The target is an SCP-2 sterol transfer family protein from Microbulbifer.

Target sequence: MQLPDSVQERLRRIACSYPLARVQFSLPDACDFYVYVKGAPNDLEVVSEFGQTEEPALILVMANHTLSAILDGHLNARHAFLLGDVQYSGNTELAAALAGLFPAQSKEVSGL

Starting antibody Fv, numbered sequentially along each chain: VH: QVQLQESGPGLVKPSETLSLTCTVSGFTISDNVWHWVRQAPGKGLEWLGVIDSSLTTDYNTPFTSRLTISVDTSKNQFSLKLSSVTAADTAVYYCARLYAFVLQHWGQGTLVTVSS VL: EIVLTQSPDFQSVTPKEKVTITCRASQSVEFFLHWYQQKPDQSPKLLIKHAKKLNSGIPSRFSGSGSGTDFTLTINSLEAEDAATYYCQQSGSTPWTFGQGTKLEIK

Backbone model:
Amino acid sequence: MQLPDSVQERLRRIACSYPLARVQFSLPDACDFYVYVKGAPNDLEVVSEFGQTEEPALILVMANHTLSAILDGHLNARHAFLLGDVQYSGNTELAAALAGLFPAQSKEVSGL
Amino acid sequence: QVQLQESGPGLVKPSETLSLTCTVSGFTISDNVWHWVRQAPGKGLEWLGVIDSSLTTDYNTPFTSRLTISVDTSKNQFSLKLSSVTAADTAVYYCARLYAFVLQHWGQGTLVTVSS
Amino acid sequence: EIVLTQSPDFQSVTPKEKVTITCRASQSVEFFLHWYQQKPDQSPKLLIKHAKKLNSGIPSRFSGSGSGTDFTLTINSLEAEDAATYYCQQSGSTPWTFGQGTKLEIK
Repeated sequence: MQLPDSVQERLRRIACSYPLARVQFSLPDACDFYVYVKGAPNDLEVVSEFGQTEEPALILVMANHTLSAILDGHLNARHAFLLGDVQYSGNTELAAALAGLFPAQSKEVSGL
Repeated sequence: QVQLQESGPGLVKPSETLSLTCTVSGFTISDNVWHWVRQAPGKGLEWLGVIDSSLTTDYNTPFTSRLTISVDTSKNQFSLKLSSVTAADTAVYYCARLYAFVLQHWGQGTLVTVSS
Repeated sequence: EIVLTQSPDFQSVTPKEKVTITCRASQSVEFFLHWYQQKPDQSPKLLIKHAKKLNSGIPSRFSGSGSGTDFTLTINSLEAEDAATYYCQQSGSTPWTFGQGTKLEIK
């Protein structure tokens, strides 16, 4: 599985604070996957793998359309957490850091 | 390999405190979310409560005054105490690990009988 | 408290038949509805998570469907080893609750 480049760039920003922390995405209507960032500060790699990792730092549970809307900038991640569209367990600071990386692009108008 | 194993006295007198321990291998107790569930003989499953990685607990309504769930990080264990027991508390008690809001891993269960 | 009502309570079935068990929630649990199998003197075993997702290692003859309040567990070609009691369980709202169980026996 490959995340969009813009998403990978955002994930690299938190690597210094959360090195090798695995984030589990559990989706009822799509394949589960987990993500982490590894490597040296000037050569960071975002890794995404299908399946479940045994002891993730954070588990996120959401419908696939919620994930897509967050990644596309159509849904503010902090709002999704507060409204319960994203449920989580684990490292609260990591959850807040991730939510802050995915604001809504409310000024942007989709031409599609 | 993940294993959860319940242990404790199989017989408890009425009005006393039922005390059980779940020993965990393969997972770190402080990094996970732990549940207790019980099943009276011949009956269905009943959720008792949870302790999360922040040590916050939530208990099923009938048990809020009698139930305590706690962890012991040094022994990689979590525990259940149920005070003021009666015969109605006779059950098989299961410990379980939460994953993505699902009880993914279960212990084998231990029967506790409340009897004079 | 969300009540889960299963149907039927008991069913005697022939191998290779299709079996359908239903679970109705008293209010919406969205997709936070899970199915467990329990054989005598054993702990519950997770079959289906989040209404539809087959747990790892579970045979593909098991499937789940539904969302909100109405859920179904299906066994498409029953095998003798499937004789057990089946429970639905919700994690959408505390307190978490289980259905009363459905016992399947083999004819």

Every structure and effect described here was computed by structure prediction, and none was measured.

## Candidate 1: heavy-chain Ser53→Gln

Heavy-chain Ser53, in CDR-H2, had no consistent contact with the target. Following Ser53→Gln, the complex was predicted to be much less stable, and the starting design was kept. The antibody could no longer be placed reliably, so the contacts offered no explanation.

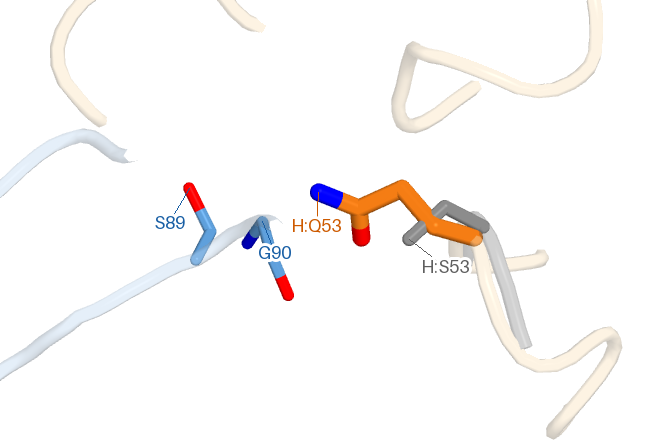
Heavy-chain Ser53→Gln laid onto the earlier design's pose, with the old side chain in gray, the new one in orange, and target Ser89 and Gly90 in blue. In every panel, a dashed line is a polar contact in that particular model; only those that persist from model to model count as bonds in the text.

## Candidate 2: heavy-chain Tyr99→Phe

In CDR-H3, heavy-chain Tyr99 lay against target Gln24, Gln52, Pro56 and Ile59, and hydrogen-bonded to Gln24 and the Thr53 backbone. Tyr99→Phe likely disfavored complex formation by a wide margin and was dropped. No dependable binding mode emerged. Phenylalanine lacks the hydroxyl, so the starting design may have relied on those hydrogen bonds.

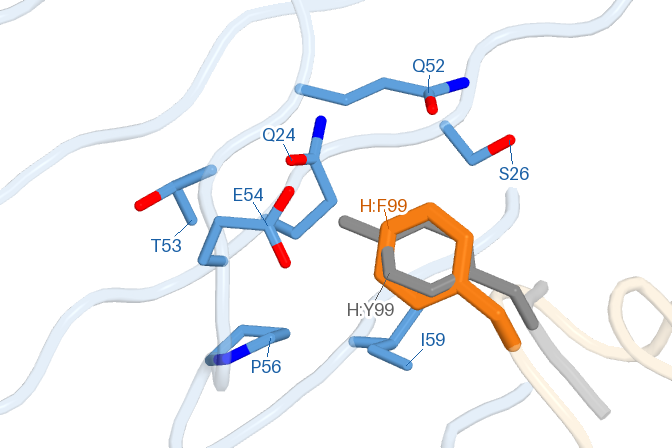
Heavy-chain Tyr99→Phe among target Gln24, Gln52, Thr53, Pro56 and Ile59.

## Candidate 3: light-chain Phe31→Tyr

Light-chain Phe31, in CDR-L1, covered target Pro28, Val61, Met62 and Ala63. Owing to Phe31→Tyr, the modelled complex weakened sharply, so phenylalanine stayed. The docking was too uncertain to show why, though the starting interface may have been unable to accommodate a hydroxyl on this nonpolar patch.

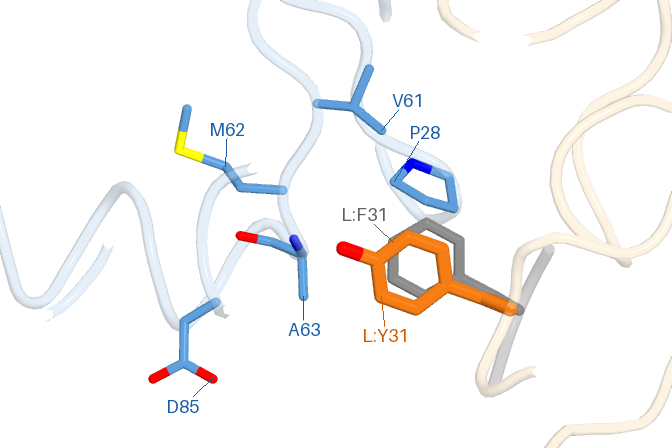
Light-chain Phe31→Tyr with target Pro28, Val61, Met62, Ala63 and Asp85.

## Candidate 4: light-chain Lys49→His

Light-chain Lys49, a framework residue, formed a salt bridge with target Asp32 and a hydrogen bond with Gln52. With Lys49→His introduced, the predicted verdict for binding was severe impairment, and the change was discarded. There was no trustworthy pose to inspect. Histidine is shorter and mostly uncharged, so it probably could not maintain the salt bridge.

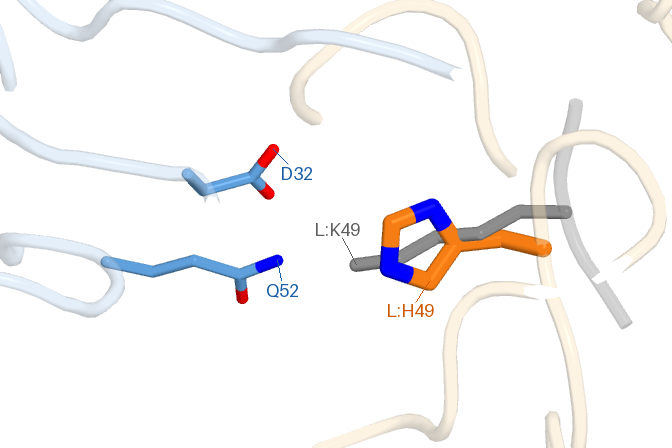
Light-chain Lys49→His beside target Asp32 and Gln52.

## Candidate 5: heavy-chain Asp31→Lys

Heavy-chain Asp31, in CDR-H1, sat close to another negative charge, target Glu55. Following Asp31→Lys, the predicted complex was far more stable, and this became the best design so far. The lysine only grazed Glu55, so the gain probably came from relieving repulsion and adding a loose electrostatic attraction.

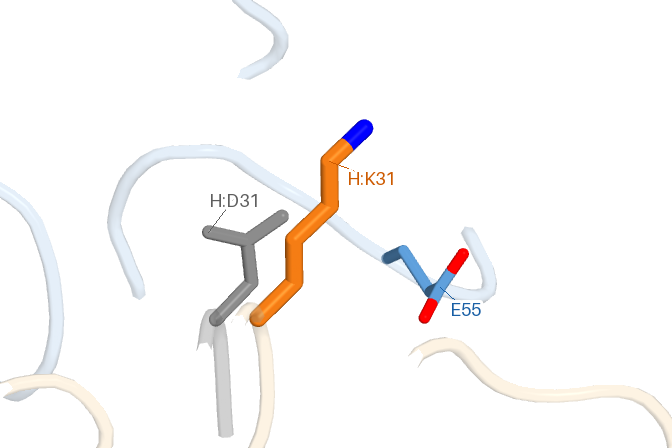
Heavy-chain Asp31→Lys next to target Glu55.

## Candidate 6: heavy-chain Ser53→Gln with Lys31

Heavy-chain Ser53 still had no regular partner on the target. In the design carrying Lys31, Ser53→Gln likely favored complex formation, and it was carried forward. The longer side chain just reached target Ser89 and Gly90, a thin explanation for the gain. Since the same change had hurt the starting design, its benefit may have required an interface that was already well seated.

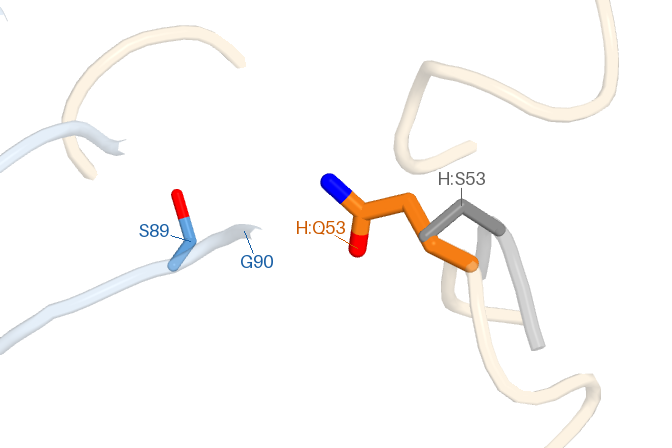
Heavy-chain Ser53→Gln near target Ser89 and Gly90.

## Candidate 7: heavy-chain Ala100→Tyr

Heavy-chain Ala100, in CDR-H3, lightly brushed Ser26, Ile59 and Val61 on the target's strands. Owing to Ala100→Tyr, the computed complex weakened greatly relative to the best design so far, and alanine was retained. No convincing arrangement was found, plausibly because an aromatic ring could not fit where a methyl group had been.

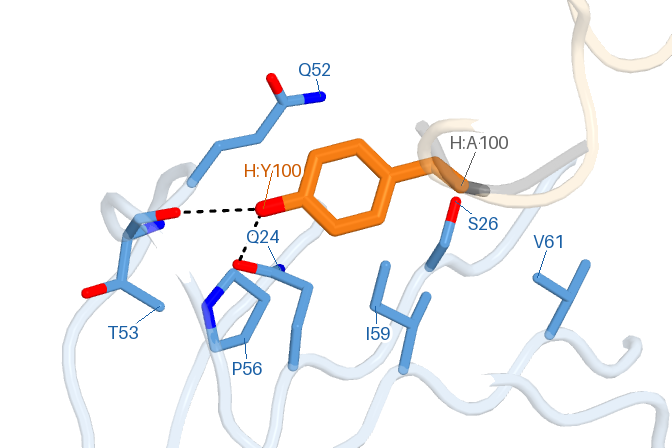
Heavy-chain Ala100→Tyr with target residues including Ser26, Ile59 and Val61.

## Candidate 8: heavy-chain Leu98→Glu

Heavy-chain Leu98, also in CDR-H3, made no lasting contact with the target. When Leu98→Glu was introduced, the prediction for binding was improvement, and Glu98 joined heavy-chain Lys31 and Gln53 in the best design so far. The glutamate only skimmed target Ser89, which did not account for the result. A polar residue may have suited the loop's surroundings better.

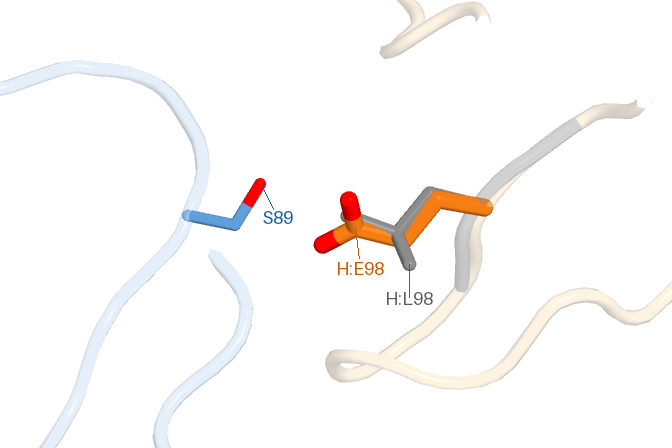
Heavy-chain Leu98→Glu near target Ser89.

## Candidate 9: light-chain Phe31→His

The light-chain Phe31 ring still spanned target Pro28, Val61, Met62 and Ala63. Following Phe31→His, the modelled complex was much less stable, and the change was set aside. Histidine kept only the Pro28 contact, suggesting that its smaller, more polar ring could not cover the hydrophobic patch.

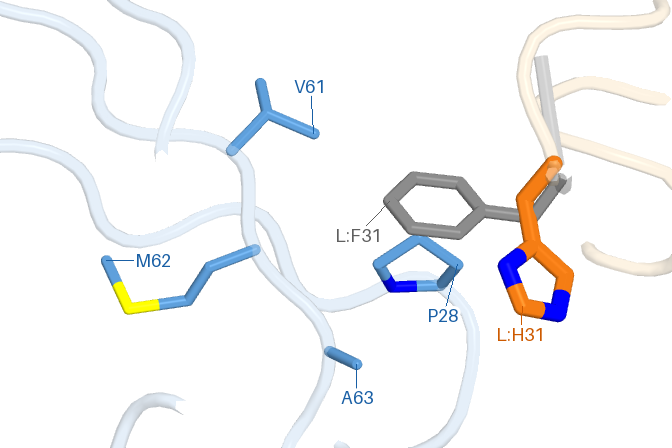
Light-chain Phe31→His with target Pro28, Val61, Met62 and Ala63.

## Candidate 10: heavy-chain Tyr99→Phe in the updated design

Heavy-chain Tyr99 had retained its packing and its hydrogen bonds to target Gln24 and the Thr53 backbone. Here Tyr99→Phe likely left complex formation about the same, and tyrosine stayed. Phenylalanine lost the hydrogen bonds but still nestled against target Gln24, Gln52, Pro56 and Ile59. Ring packing apparently sufficed once the other heavy-chain changes were present, in contrast to candidate 2.

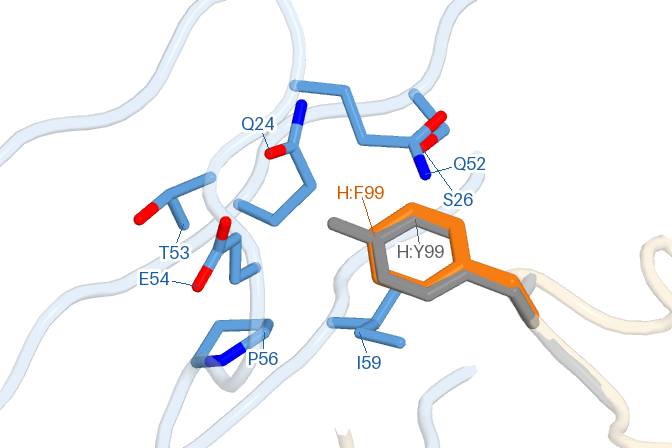
Heavy-chain Tyr99→Phe with target Gln24, Gln52, Thr53, Pro56 and Ile59.

## Candidate 11: heavy-chain Lys31→Gly

Heavy-chain Lys31 made only glancing contact with target Glu55. Owing to Lys31→Gly, the predicted complex weakened, so lysine was kept. Glycine had no persistent contact with the target. This suggested that lysine did more than replace an acid, perhaps through its positive charge, although glycine may also have loosened the loop.

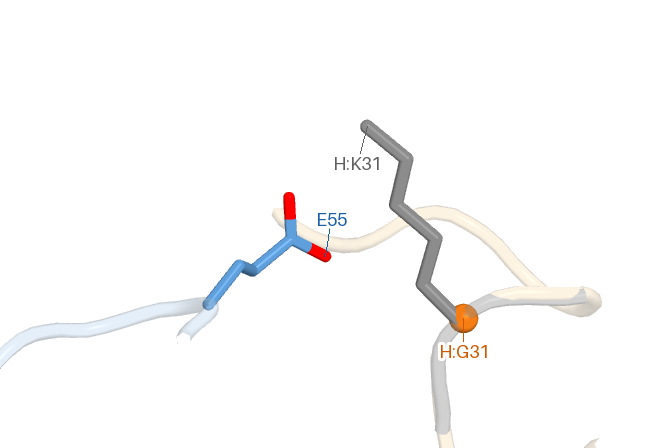
Heavy-chain Lys31→Gly beside target Glu55.

## Candidate 12: light-chain Phe31→Asn

This change put an amide in place of the light-chain ring resting on target Pro28, Val61, Met62 and Ala63. With Phe31→Asn introduced, the computed verdict for binding was major impairment, and it was not adopted. Like histidine, asparagine held on to Pro28 alone and was probably too short and polar for the rest.

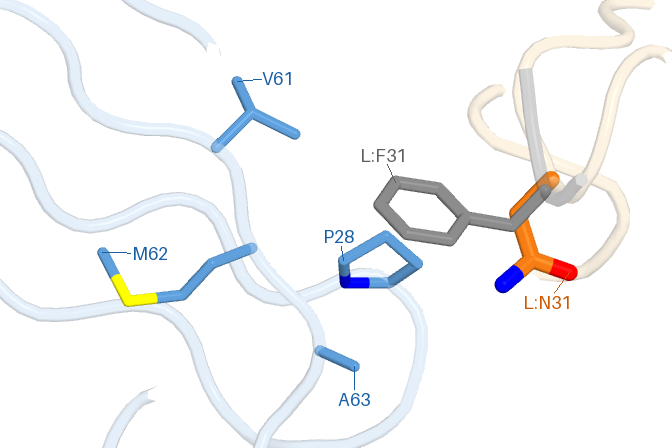
Light-chain Phe31→Asn facing target Pro28, Val61, Met62 and Ala63.

## Candidate 13: light-chain Phe31→Tyr in the updated design

Light-chain Phe31, on that same patch, was again given a hydroxyl. Following Phe31→Tyr, the complex was predicted to be about as stable as the best design so far, which remained unchanged. Tyrosine lay against target Pro28, Val61 and Met62, lost Ala63, and hydrogen-bonded to the Met62 backbone. A large aromatic ring seemed to be the main requirement, and this design tolerated a hydroxyl that the starting one had not.

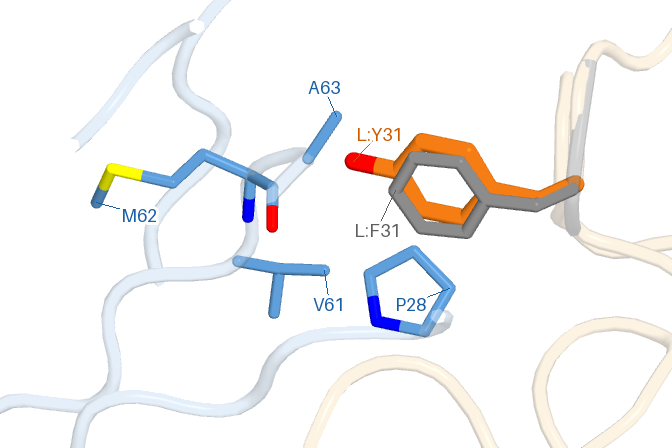
Light-chain Phe31→Tyr alongside target Pro28, Val61, Met62 and Ala63.

## Candidate 14: light-chain Phe31→Ala

Here the light-chain side chain covering target Pro28, Val61, Met62 and Ala63 was cut back to a methyl group. Phe31→Ala likely disfavored complex formation strongly and was dropped. Alanine reached only Pro28, and heavy-chain Arg97 also lost its hydrogen bond to the target Glu54 backbone. The ring may therefore have helped position the whole Fv.

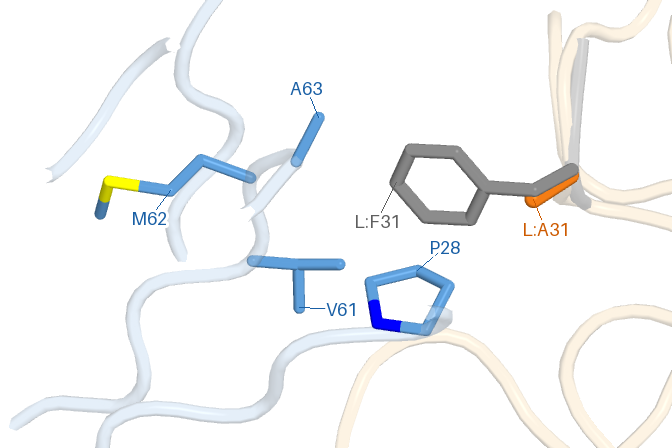
Light-chain Phe31→Ala opposite target Pro28, Val61, Met62 and Ala63.

## Candidate 15: heavy-chain Lys31→Arg

Heavy-chain Lys31, at the fringe of target Glu55, was exchanged for another basic residue. After Lys31→Arg, the modelled complex held together much as before, and lysine stayed. Arginine added a hydrogen bond to the Glu55 backbone without a clear benefit, consistent with charge mattering more here than a specific contact.

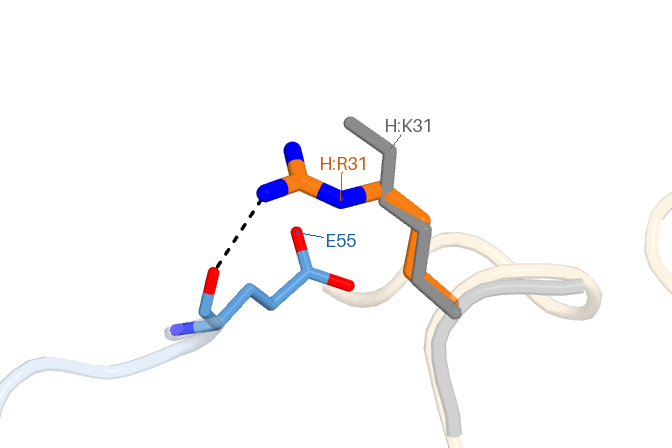
Heavy-chain Lys31→Arg next to target Glu55.

## Candidate 16: heavy-chain Phe101→Ser

Heavy-chain Phe101, in CDR-H3, leaned on target strand residues Val61, Gln87 and Tyr88. When Phe101→Ser was introduced, binding was predicted to be impaired, so phenylalanine remained. Serine hydrogen-bonded to Gln87, but this apparently did not repay the loss of broad aromatic packing.

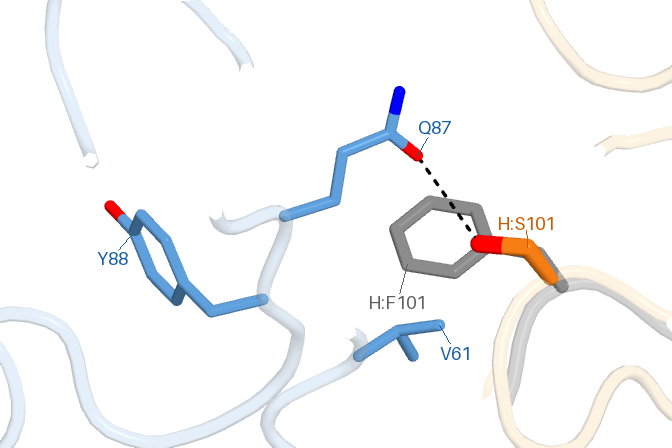
Heavy-chain Phe101→Ser with target Val61, Gln87 and Tyr88.

## Candidate 17: heavy-chain Gln104→Leu

Heavy-chain Gln104, late in CDR-H3, made marginal contact with target Gln52. Following Gln104→Leu, the computed complex was about equally stable, and the change was not carried forward. Leucine's contact with Gln52 was just as faint, suggesting that neither side chain contributed much.

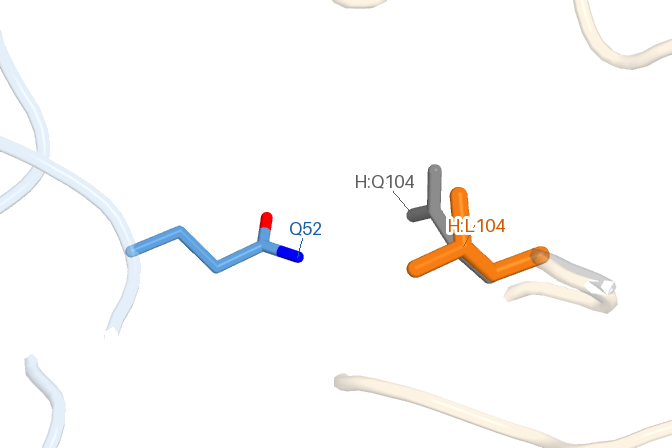
Heavy-chain Gln104→Leu near target Gln52.

## Candidate 18: heavy-chain Ala100→Asn

Heavy-chain Ala100 sat just within reach of target Ser26, Ile59 and Val61. Ala100→Asn likely disfavored complex formation heavily and was rejected. Asparagine hydrogen-bonded to Ser26 and pressed against Ile59. Elsewhere, heavy-chain Lys31 and Phe101 gained packing with target Glu55 and Ser89, respectively, while light-chain His50 lost target Pro28. As with tyrosine, extra bulk was the plausible problem, here perhaps shifting the Fv in a way the added contacts could not offset.

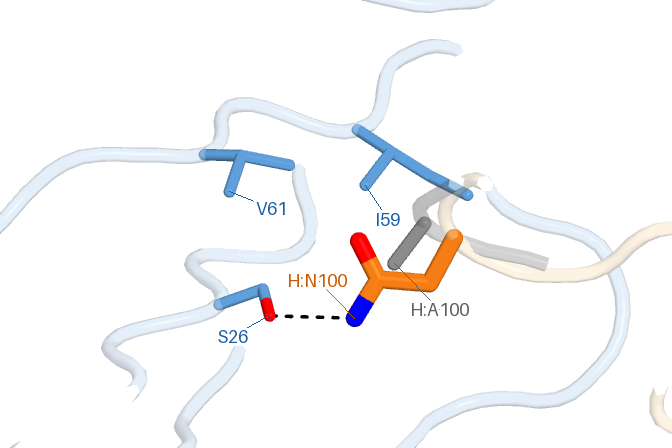
Heavy-chain Ala100→Asn among target Ser26, Ile59 and Val61.

## What the predictions favor

The best design overall was candidate 8, carrying heavy-chain Asp31→Lys + Ser53→Gln + Leu98→Glu. It was predicted to bind far better than the starting design, with a confidently modelled interface.

Final sequence: VH: QVQLQESGPGLVKPSETLSLTCTVSGFTISKNVWHWVRQAPGKGLEWLGVIDQSLTTDYNTPFTSRLTISVDTSKNQFSLKLSSVTAADTAVYYCAREYAFVLQHWGQGTLVTVSS VL: EIVLTQSPDFQSVTPKEKVTITCRASQSVEFFLHWYQQKPDQSPKLLIKHAKKLNSGIPSRFSGSGSGTDFTLTINSLEAEDAATYYCQQSGSTPWTFGQGTKLEIK

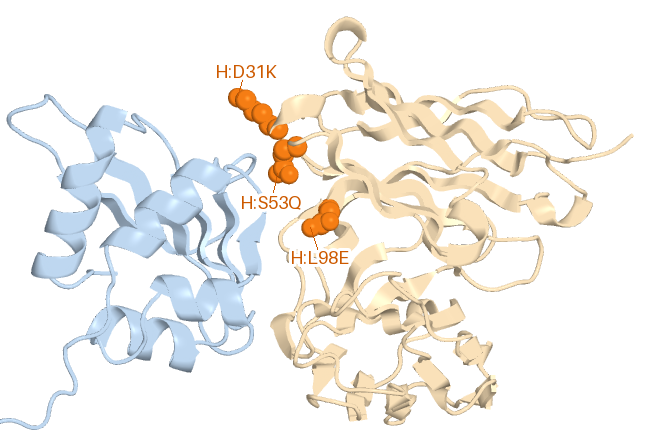
The whole final complex, with the target in pale blue, the antibody in pale orange, and side chains that differ from the start as orange spheres.

The predictions favor an interface carried by large aromatic rings: light-chain position 31 over target Pro28, Val61 and Met62; heavy-chain 99 against target Gln24, Gln52, Pro56 and Ile59; and heavy-chain 101 on target Val61, Gln87 and Tyr88. Phenylalanine and tyrosine were interchangeable at the first two positions only in the improved design.

Polar contacts surrounded these rings. Heavy-chain Thr28 and Asn32 engaged target Glu55, heavy-chain Arg97 held the target Glu54 backbone, and light-chain Lys53 paired with target Asp32, though none of these was varied. Light-chain Lys49 resisted replacement by histidine at the start but was not among the final design's main contacts.

On the heavy chain, the predictions also favor a positive residue at 31 near target Glu55, a small one at 100, and, with Lys31 in place, Gln53 and Glu98. They argue against an acid or glycine at heavy-chain 31, added bulk at heavy-chain 100, and trading the large rings for smaller side chains, even when the replacement gains a hydrogen bond.